The starting design is an antibody variable fragment directed at aristolochene synthase from Beauveria bassiana. Every structure and binding effect described here is computed, and none has been measured.

Target: MKCGRVCALLTQTDTARKDMADFVQYLRYRERDLGRCFLSAVLRFAMDLHLTADELLVMKPVEENCSKHMSIVSDICSWERELKQSRSTAEEGARLCNGVQILSASLGLDVEATKACLWTMVREWEVKHERLCWVPFVPADISKGAMLYLKGLEYQISGNELWSRTTPRYLVLD

Starting design: VH: EVQLQQSGPELVQPGASVKISCKTSGYTFTDNSMHWVKQSHGKSLEWIGGIYPKKGYTSYKQSFKDKATLTVDKSSSTAYMELNSLTSEDSAVYYCATEYFDYWGQGTLVTVSA VL: DILLTQSPAILSVSPGERVSFSCRASQSVGKYLHWFQQRINGSPRLLIEYATKLQSGIPSRFSGSGSGTDFTLTINSVESEDIADYYCQQVGIETLTFGSGTKLEIK

The two are predicted to dock like this:
């Protein structure tokens, strides 16, 4: 599902743009757009990790949680560049497909307040990652490779945040 | 031998709070998560939440997030569950159980009566 | 949340008979399903973990099978001490769900 198609569906009725359901649906779309399954497979390949089908089933909630973190950190850090690009486009209703805009519209908040809310969510997803990795939900028979994968996912989200905060790609040039 | 000893029965009024204890022995308390489970009369078992004593991490079933609070006292190897704003729907037997559900407390009956 | 449906609600059998308890999950849980016994006035007791692994100290007449969505607990020759309620439980990241239970009665 393409970013533009999802945003078009979410804006098909103007009255539908004002609730949290739009943001939740955006997160699901963003998971696919980010290529979570591919990034996760590349991480396992790079670490030479081999998980069973049962282990991958256990990992799915962890991977989904990491996807939210990566998606929203990227959206926050790239907001100004994406906004500038959308304003310079002559196309009708050039769509700004970014969680800042969607949550701002859903909550009726300005950009600064929306970013603060999103950072709070990002930090909550980091806490959730620790719970998902430490609490009784990780089965006793999980392999050492699967435990290393959980740590790899932790480094993936922290590495994405560092890159997003420091990359010249997200700079806005006057 | 692993042993989980829960506090005794509670008879309480609607709107009150109750705090149930689960004192443990025979294993390393801080390295093992503790679960809490509700069983209403004639009904199935319902997971409330769990706590990891070493880090203090908790997880709750959504329906219990505003009802139950899990804590531990590492020095006494004791887990606690506090239930707030009690109603008749909270009348049940409450169990603590070890990380793998292989050891359970004896249960604590909570009765909420007018 | 994952729904676990146990059927039937009540099983009534004679001593020595073979019985099977059914547990159906609303979505695949892989092998991450456990079975518990609860005698009257007792705490739950873990019988089977990970669908098939018999717990230490549980009689060999108990066995578990299945994966994905359909699971079975079997007692191959029921004894009077097996009178109890039996529950399945799904475990996984964020989700811990018990089934509705099946009561075993002995004629």
């Amino acid at each position: 599902m393409k970013c533009g198609r999802v945003c078009a569906l979410l804006t098909q009725t103007d009255t539908a743009r004002k609730d949290m359901a739009d943001f939740v649906q955006y997160l699901r779309y963003r998971e696919r757009d980010l290529g979570r399954c591919f990034l996760s497979a590349v991480l396992r390949f790079a670490m030479d990790l081999h998980l069973t089908a049962d282990e991958l089933l256990v990992m799915k909630p962890v991977e989904e949680n990491c996807s939210k973190h990566m998606s929203i950190v990227s959206d926050i850090c790239s907001w100004e560049r994406e906004l500038k690009q959308s304003r310079s486009t002559a196309e009708e209703g050039a769509r700004l497909c970014n969680g800042v805009q969607i949550l701002s519209a859903s909550l009726g908040l300005d950009v600064e307040a929306t970013k603060a809310c999103l950072w709070t969510m990002v930090r909550e997803w980091e806490v959730k990652h620790e719970r998902l990795c430490w609490v009784p939900f990780v089965p006793a028979d999980i392999s050492k490779g699967a435990m290393l994968y959980l740590k790899g996912l932790e480094y993936q989200i922290s590495g994405n945040e560092l890159w997003s905060r420091t990359t010249p790609r997200y700079l806005v040039l006057d | 031998e692993v042993q989980l000893q829960q506090s005794g029965p509670e008879l309480v009024q609607p709107g009150a709070s109750v705090k149930i204890s689960c004192k443990t022995s025979g294993y390393t308390f801080t390295d093992n998560s503790m679960h809490w489970v509700k069983q209403s009369h004639g009904k199935s078992l319902e997971w409330i939440g769990g706590i990891y004593p070493k880090k203090g991490y908790t997880s709750y079933k959504q329906s219990f997030k505003d009802k139950a609070t899990l804590t531990v006292d590492k020095s006494s190897s004791t887990a606690y569950m506090e239930l707030n704003s009690l109603t008749s729907e909270d009348s049940a037997v409450y169990y603590c159980a070890t990380e793998y559900f292989d050891y359970w407390g004896q249960g604590t009956l909570v009765t909420v009566s007018a | 949340d994952i729904l676990l449906t146990q059927s039937p609600a009540i099983l009534s059998v004679s001593p020595g008979e073979r019985v099977s308890f059914s547990c159906r999950a609303s979505q695949s849980v892989g092998k991450y399903l456990h079975w518990f016994q609860q005698r009257i006035n007792g705490s739950p007791r873990l019988l089977i973990e990970y669908a098939t692994k018999l717990q230490s100290g549980i009689p060999s007449r108990f066995s578990g099978s299945g994966s994905g969505t359909d699971f079975t607990l079997t007692i191959n020759s029921v004894e009077s001490e097996d009178i109890a309620d039996y529950y399945c439980q799904q475990v996984g990241i964020e989700t811990l769900t018990f089934g509705s239970g099946t009561k075993l009665e002995i004629k």

Numbering runs sequentially along each chain rather than following an antibody scheme. Binder residues are marked heavy or light, and all others belong to the target.

The binder straddles a target loop running from Trp134 to Asp141. Heavy Ser33 and His35 meet Pro136, heavy Trp47 and Ser59 meet Phe137, and heavy Tyr100 touches Ala140. Heavy Tyr52 and Tyr57 lie against Trp134, the latter also reaching helical Glu130 and Arg131. Light Tyr32 and Tyr50 flank Pro139, while light Tyr32 and Ile93 contact Val58 on another helix. Salt bridges join light Lys31 to Asp141 and light Glu94 to Lys128.

## Heavy Y52Q + heavy Y57N + light S28N

Per the model, these swaps probably enhance recognition of the target. In CDR-H2, heavy Gln52 keeps the tyrosine's contact with Trp134 and adds a hydrogen bond to it. Heavy Asn57 also stays against Trp134, though it gives up Glu130 and Arg131. In CDR-L1, light Asn28 rests on Leu57, which serine only grazed. Compact amides may fit around the indole better than two bulky rings. This variant becomes the working design.

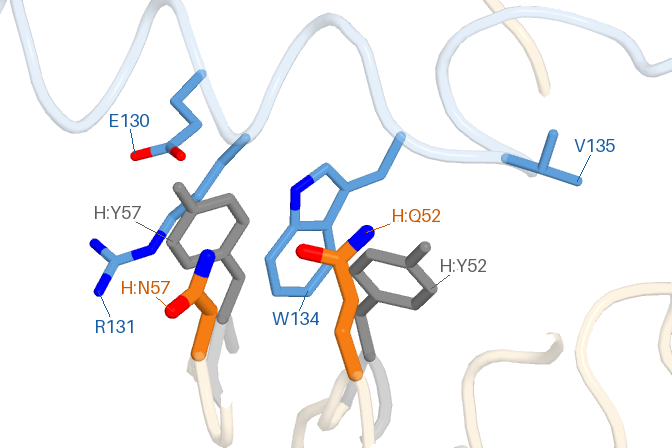
Heavy Y57N and Y52Q beside Glu130, Arg131, Trp134 and Val135, with old side chains gray, new ones orange and target residues blue. Here and below, any dashes link polar atoms that lie close in one sampled model; the text goes by what most predictions agree on, which may be fewer bonds.

## Heavy S59E + light V29F

Relative to the working design, this variant is predicted to bind worse. Heavy Ser59 lay against Arg131 and Trp134, whereas glutamate forms a salt bridge with Arg131 and touches Phe137 instead. Light position 29 only brushes Leu57 with either side chain, and light Ile93 loses that leucine. The new charge pair may not repay the lost packing, and neither swap is kept.

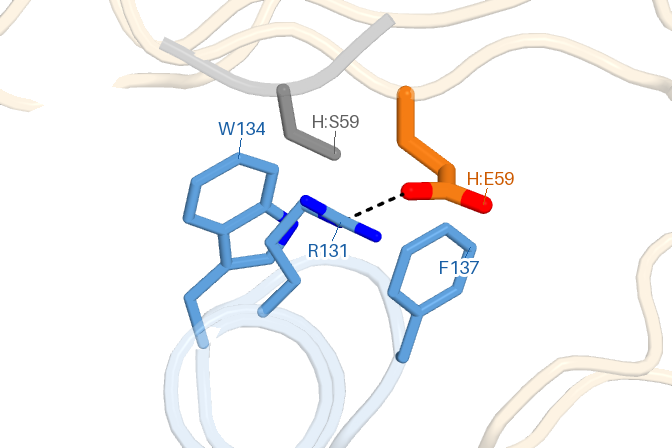
Heavy S59E with Arg131, Trp134 and Phe137.

## Light G30E + I93S + L96I

The predicted grip of this variant loosens sharply, and it is discarded. The model cannot place it reliably, so only the old contacts offer clues. Light Gly30 sat near Asp54, where a glutamate could be repelled. In CDR-L3, serine removes much of the nonpolar surface that light Ile93 offered Leu57, and isoleucine reshapes light position 96 against Pro136 and Phe137.

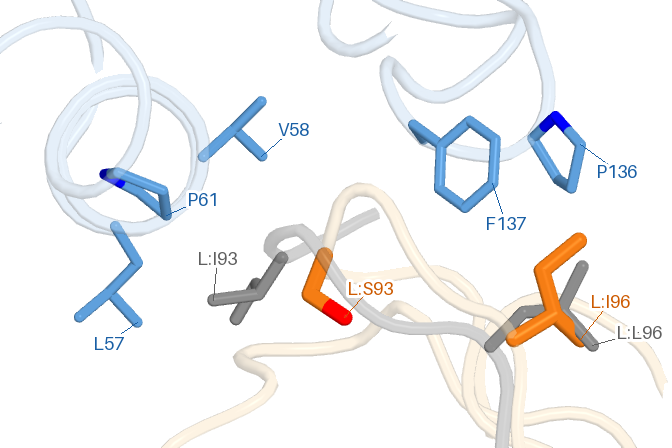
Light I93S and L96I laid onto the earlier design's pose, with Leu57, Val58, Pro61, Pro136 and Phe137.

## Heavy F101W + light K31N + light I93M

These swaps greatly reduce predicted affinity and leave the binding mode uncertain. Neutral asparagine cannot reproduce the salt bridge from light Lys31 to Asp141. Tryptophan may crowd Pro136, which heavy Phe101 touched from CDR-H3, and methionine puts a more flexible chain where light Ile93 met Leu57. Any of these could be responsible, and the working design stands.

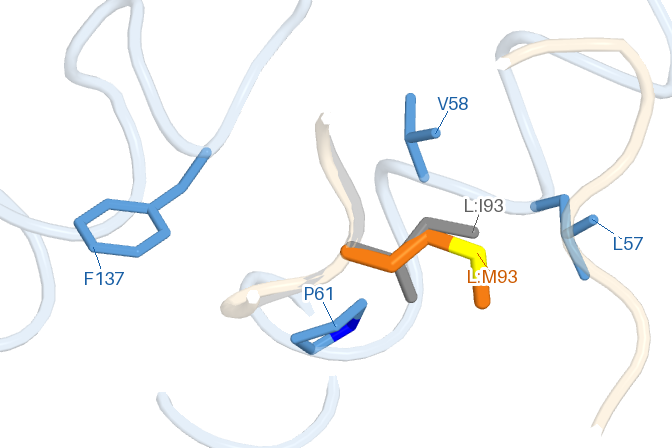
Light I93M with Leu57, Val58, Pro61 and Phe137.

## Heavy Q52Y + N57Y

Restoring both tyrosines probably impairs recognition, according to the model. Heavy Tyr52 touches Trp134 without the glutamine's hydrogen bond, and heavy Tyr57 leaves Trp134 for Glu130. Pro136 gains heavy His35 but loses heavy Phe101, light Val91 and a backbone hydrogen bond with light Gly92. Since light Asn28 is still present, this comparison supports the two heavy-chain amides as a pair, and they stay.

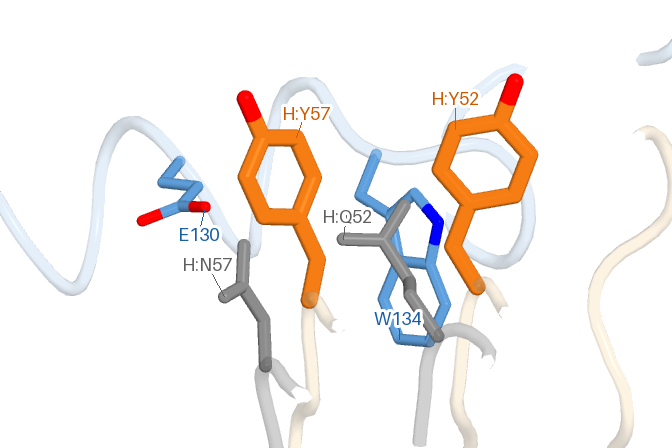
Heavy N57Y and Q52Y with Glu130 and Trp134.

## Heavy T58N + light Y50D

This variant is expected to bind worse than the working design. Light Tyr50, in CDR-L2, covered Pro139 and Asp141 and hydrogen-bonded to the Ala140 backbone. Aspartate loses all of this and brings a negative charge close to Asp141. Heavy position 58 is marginal to the interface before and after, so the light-chain swap is the likelier cause. Both are dropped.

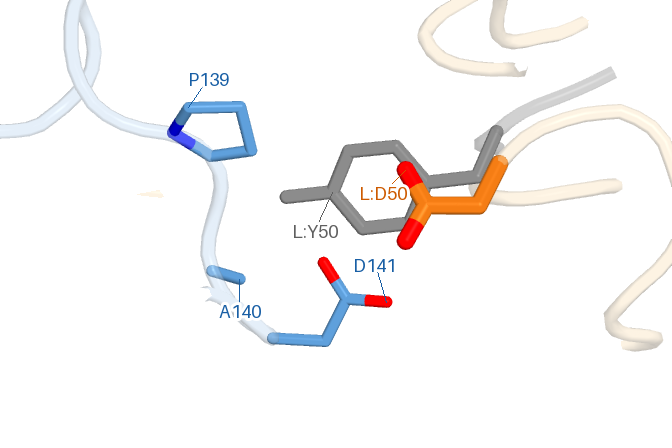
Light Y50D with Pro139, Ala140 and Asp141.

## Heavy S59G + light G30S

The modelled grip on the target loosens. Without a side chain, heavy position 59 scarcely reaches Arg131 and Trp134. Light Ser30 gains a hydrogen bond to Asp54, but light Tyr32 loses that residue and light Tyr50 loses Asp141. The added bond seems to displace existing contacts rather than supplement them, and the variant is set aside.

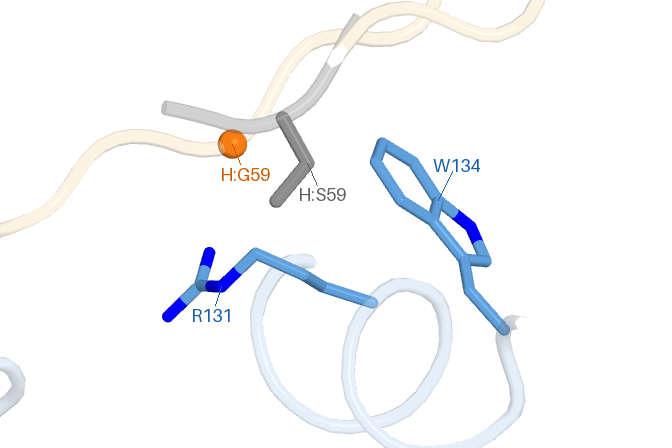
Heavy S59G with Arg131 and Trp134.

## Heavy K55R + light I93F

Together these swaps enhance predicted affinity. Heavy Lys55 had no lasting contact, whereas arginine extends from CDR-H2 to a salt bridge with Glu130. Light Ile93 touched Leu57, but phenylalanine spans Leu57, Val58 and Pro61, and its backbone hydrogen-bonds to that of Phe137. A broad ring plausibly suits this nonpolar helix face, although its share cannot be separated from the arginine's. Heavy Phe101 loses Pro136 along the way. Both swaps enter the working design.

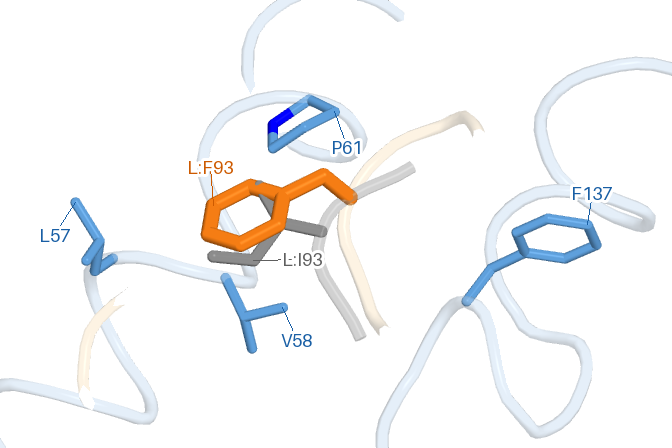
Light I93F with Leu57, Val58, Pro61 and Phe137.

## Heavy S59T + light Y32F + light G92R

Per the model, this combination probably impairs recognition severely, and no dependable arrangement emerges. Light Gly92 made a backbone hydrogen bond with Pro136, and there may be no room there for arginine. Light Tyr32, lying against Asp54, Val58 and Pro139, loses its hydroxyl, while threonine adds a branch where heavy Ser59 met Trp134 and Phe137. None is carried forward.

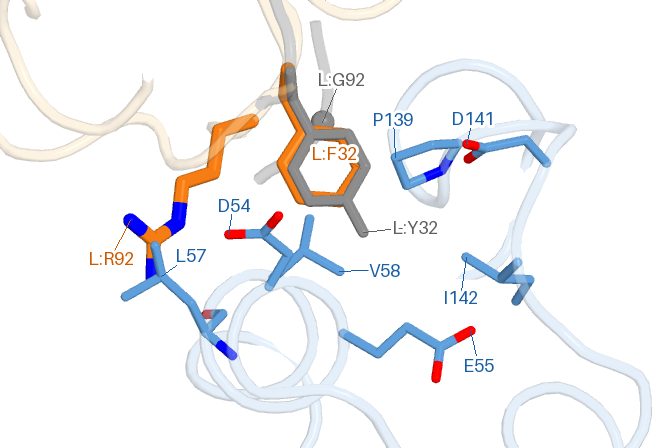
Light Y32F and G92R laid onto the earlier design's pose, with Asp54, Glu55, Leu57, Val58, Pro139, Asp141 and Ile142.

## Heavy I51T + light N28Q

Compared with the working design, this variant is predicted to bind more weakly and is not retained. Light Gln28 meets Leu57 as asparagine did, and heavy position 51 still only skims Trp134, so the direct contacts explain little. Elsewhere, heavy Ser33 loses a hydrogen bond to the Val135 backbone, heavy Tyr100 leaves Val135, and heavy Asn57 leaves Trp134. This suggests an indirect disturbance of the heavy-chain loops.

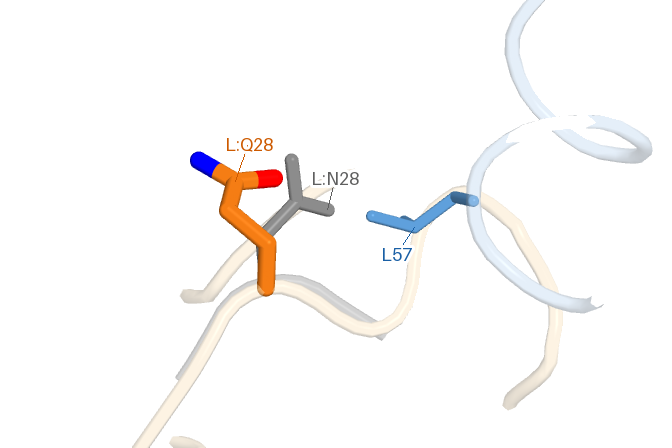
Light N28Q with Leu57.

## Heavy M34I + Y100V

The computed grip of this variant tightens. Heavy position 34, in CDR-H1, makes no persistent target contact as either residue. In CDR-H3, heavy Val100 only grazes Val135 and Ala140, against which tyrosine had rested. The contacts do not account for the gain, which might come from packing within the binder. This variant becomes the working design.

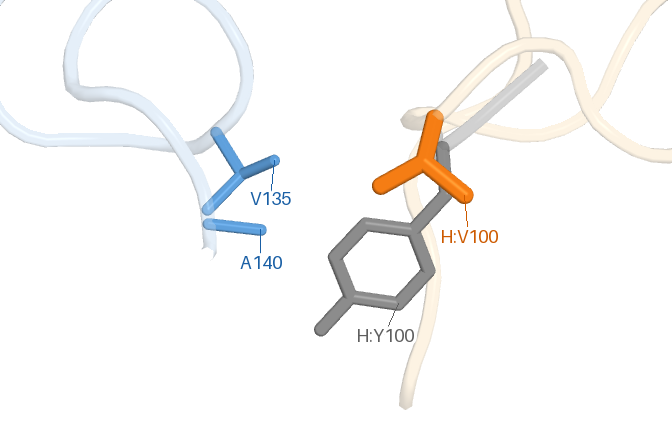
Heavy Y100V with Val135 and Ala140.

## Heavy H35G + light Y32S

These swaps substantially reduce predicted affinity. Light Tyr32 linked Asp54 and Val58 on the helix with Pro139 on the loop, but serine keeps just a faint touch on Val58. Glycine removes the slight contact of heavy His35 with Val135 and Pro136. The binder shifts, gaining a salt bridge from light Lys53 to Asp141 while losing contacts with Trp134, Leu57 and Asp54. Removing both rings probably leaves it poorly seated, and the variant is dropped.

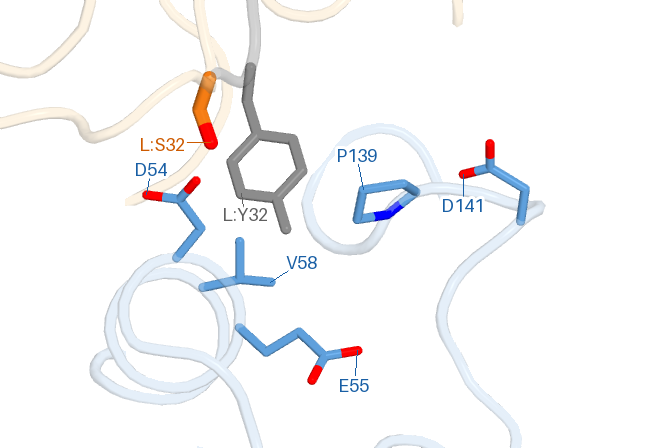
Light Y32S with Asp54, Glu55, Val58, Pro139 and Asp141.

## Heavy Q52V + E99L

In the model, this pair probably impairs recognition markedly. Heavy position 52 trades Trp134 for Pro136, and heavy position 99 in CDR-H3 trades Val135 for Pro136 and Ala140. Heavy Asn57 loses a hydrogen bond to Glu130, and light Leu96 leaves Pro136. Although the loop is largely nonpolar, these hydrophobic side chains appear to draw the binder out of register. The working design is unchanged.

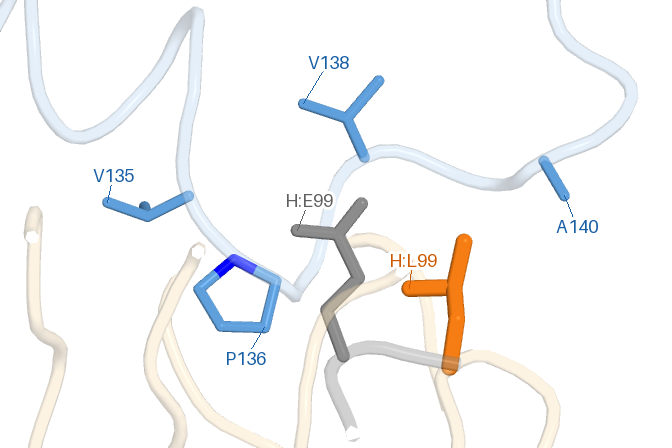
Heavy E99L with Val135, Pro136, Val138 and Ala140.

## Light Y32D + Y50F + F93Y

This variant is predicted to bind far worse than the working design, with no trustworthy placement on the target. Aspartate replaces the ring of light Tyr32 with a negative charge near Asp54. Light position 50 loses the hydroxyl that presumably bonded to the Ala140 backbone, and light position 93 gains one beside nonpolar Leu57, Val58 and Pro61. Each is a plausible liability, and none is kept.

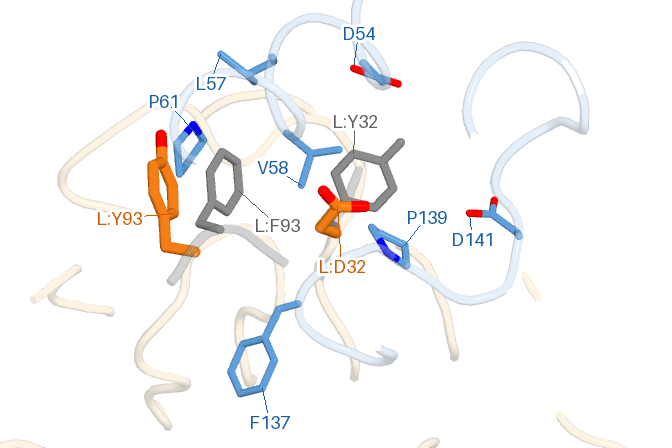
Light F93Y and Y32D laid onto the earlier design's pose, with Asp54, Leu57, Val58, Pro61, Phe137, Pro139 and Asp141.

## The resulting design

The best design overall carries heavy M34I + Y52Q + K55R + Y57N + Y100V and light S28N + I93F. It is predicted to bind far better than the start, with moderate confidence in the modelled interface.

Final design: VH: EVQLQQSGPELVQPGASVKISCKTSGYTFTDNSIHWVKQSHGKSLEWIGGIQPKRGNTSYKQSFKDKATLTVDKSSSTAYMELNSLTSEDSAVYYCATEVFDYWGQGTLVTVSA VL: DILLTQSPAILSVSPGERVSFSCRASQNVGKYLHWFQQRINGSPRLLIEYATKLQSGIPSRFSGSGSGTDFTLTINSVESEDIADYYCQQVGFETLTFGSGTKLEIK

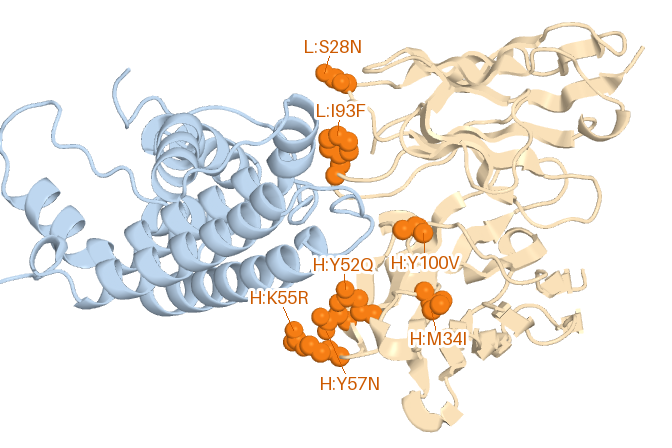
The final complex, with the target pale blue, the binder pale orange and side chains that differ from the start as orange spheres.

The predictions favor a binder that holds the Trp134 to Asp141 loop together with its neighbouring helices. Around Trp134 and Glu130, they prefer polar side chains: heavy Gln52, Asn57 and Ser59, with heavy Arg55 supplying a positive charge. The nonpolar patch of Leu57, Val58 and Pro61 suits the ring of light Phe93, with light Asn28 at its edge. Pro136 and Phe137 are met by light Val91, light Leu96, heavy Trp47 and the backbone of light Gly92 and Phe93. Light Tyr32 and Tyr50 enclose Pro139, and every variant altering either is predicted to fare worse. Light Lys31 and Glu94 complement Asp141 and Lys128.

The predictions disfavor acidic side chains near Asp54 or Asp141, bulk at light position 92, paired tyrosines at heavy positions 52 and 57, and paired hydrophobic swaps at heavy positions 52 and 99. Because swaps are always tested in groups, these preferences are firmer for combinations than for single residues.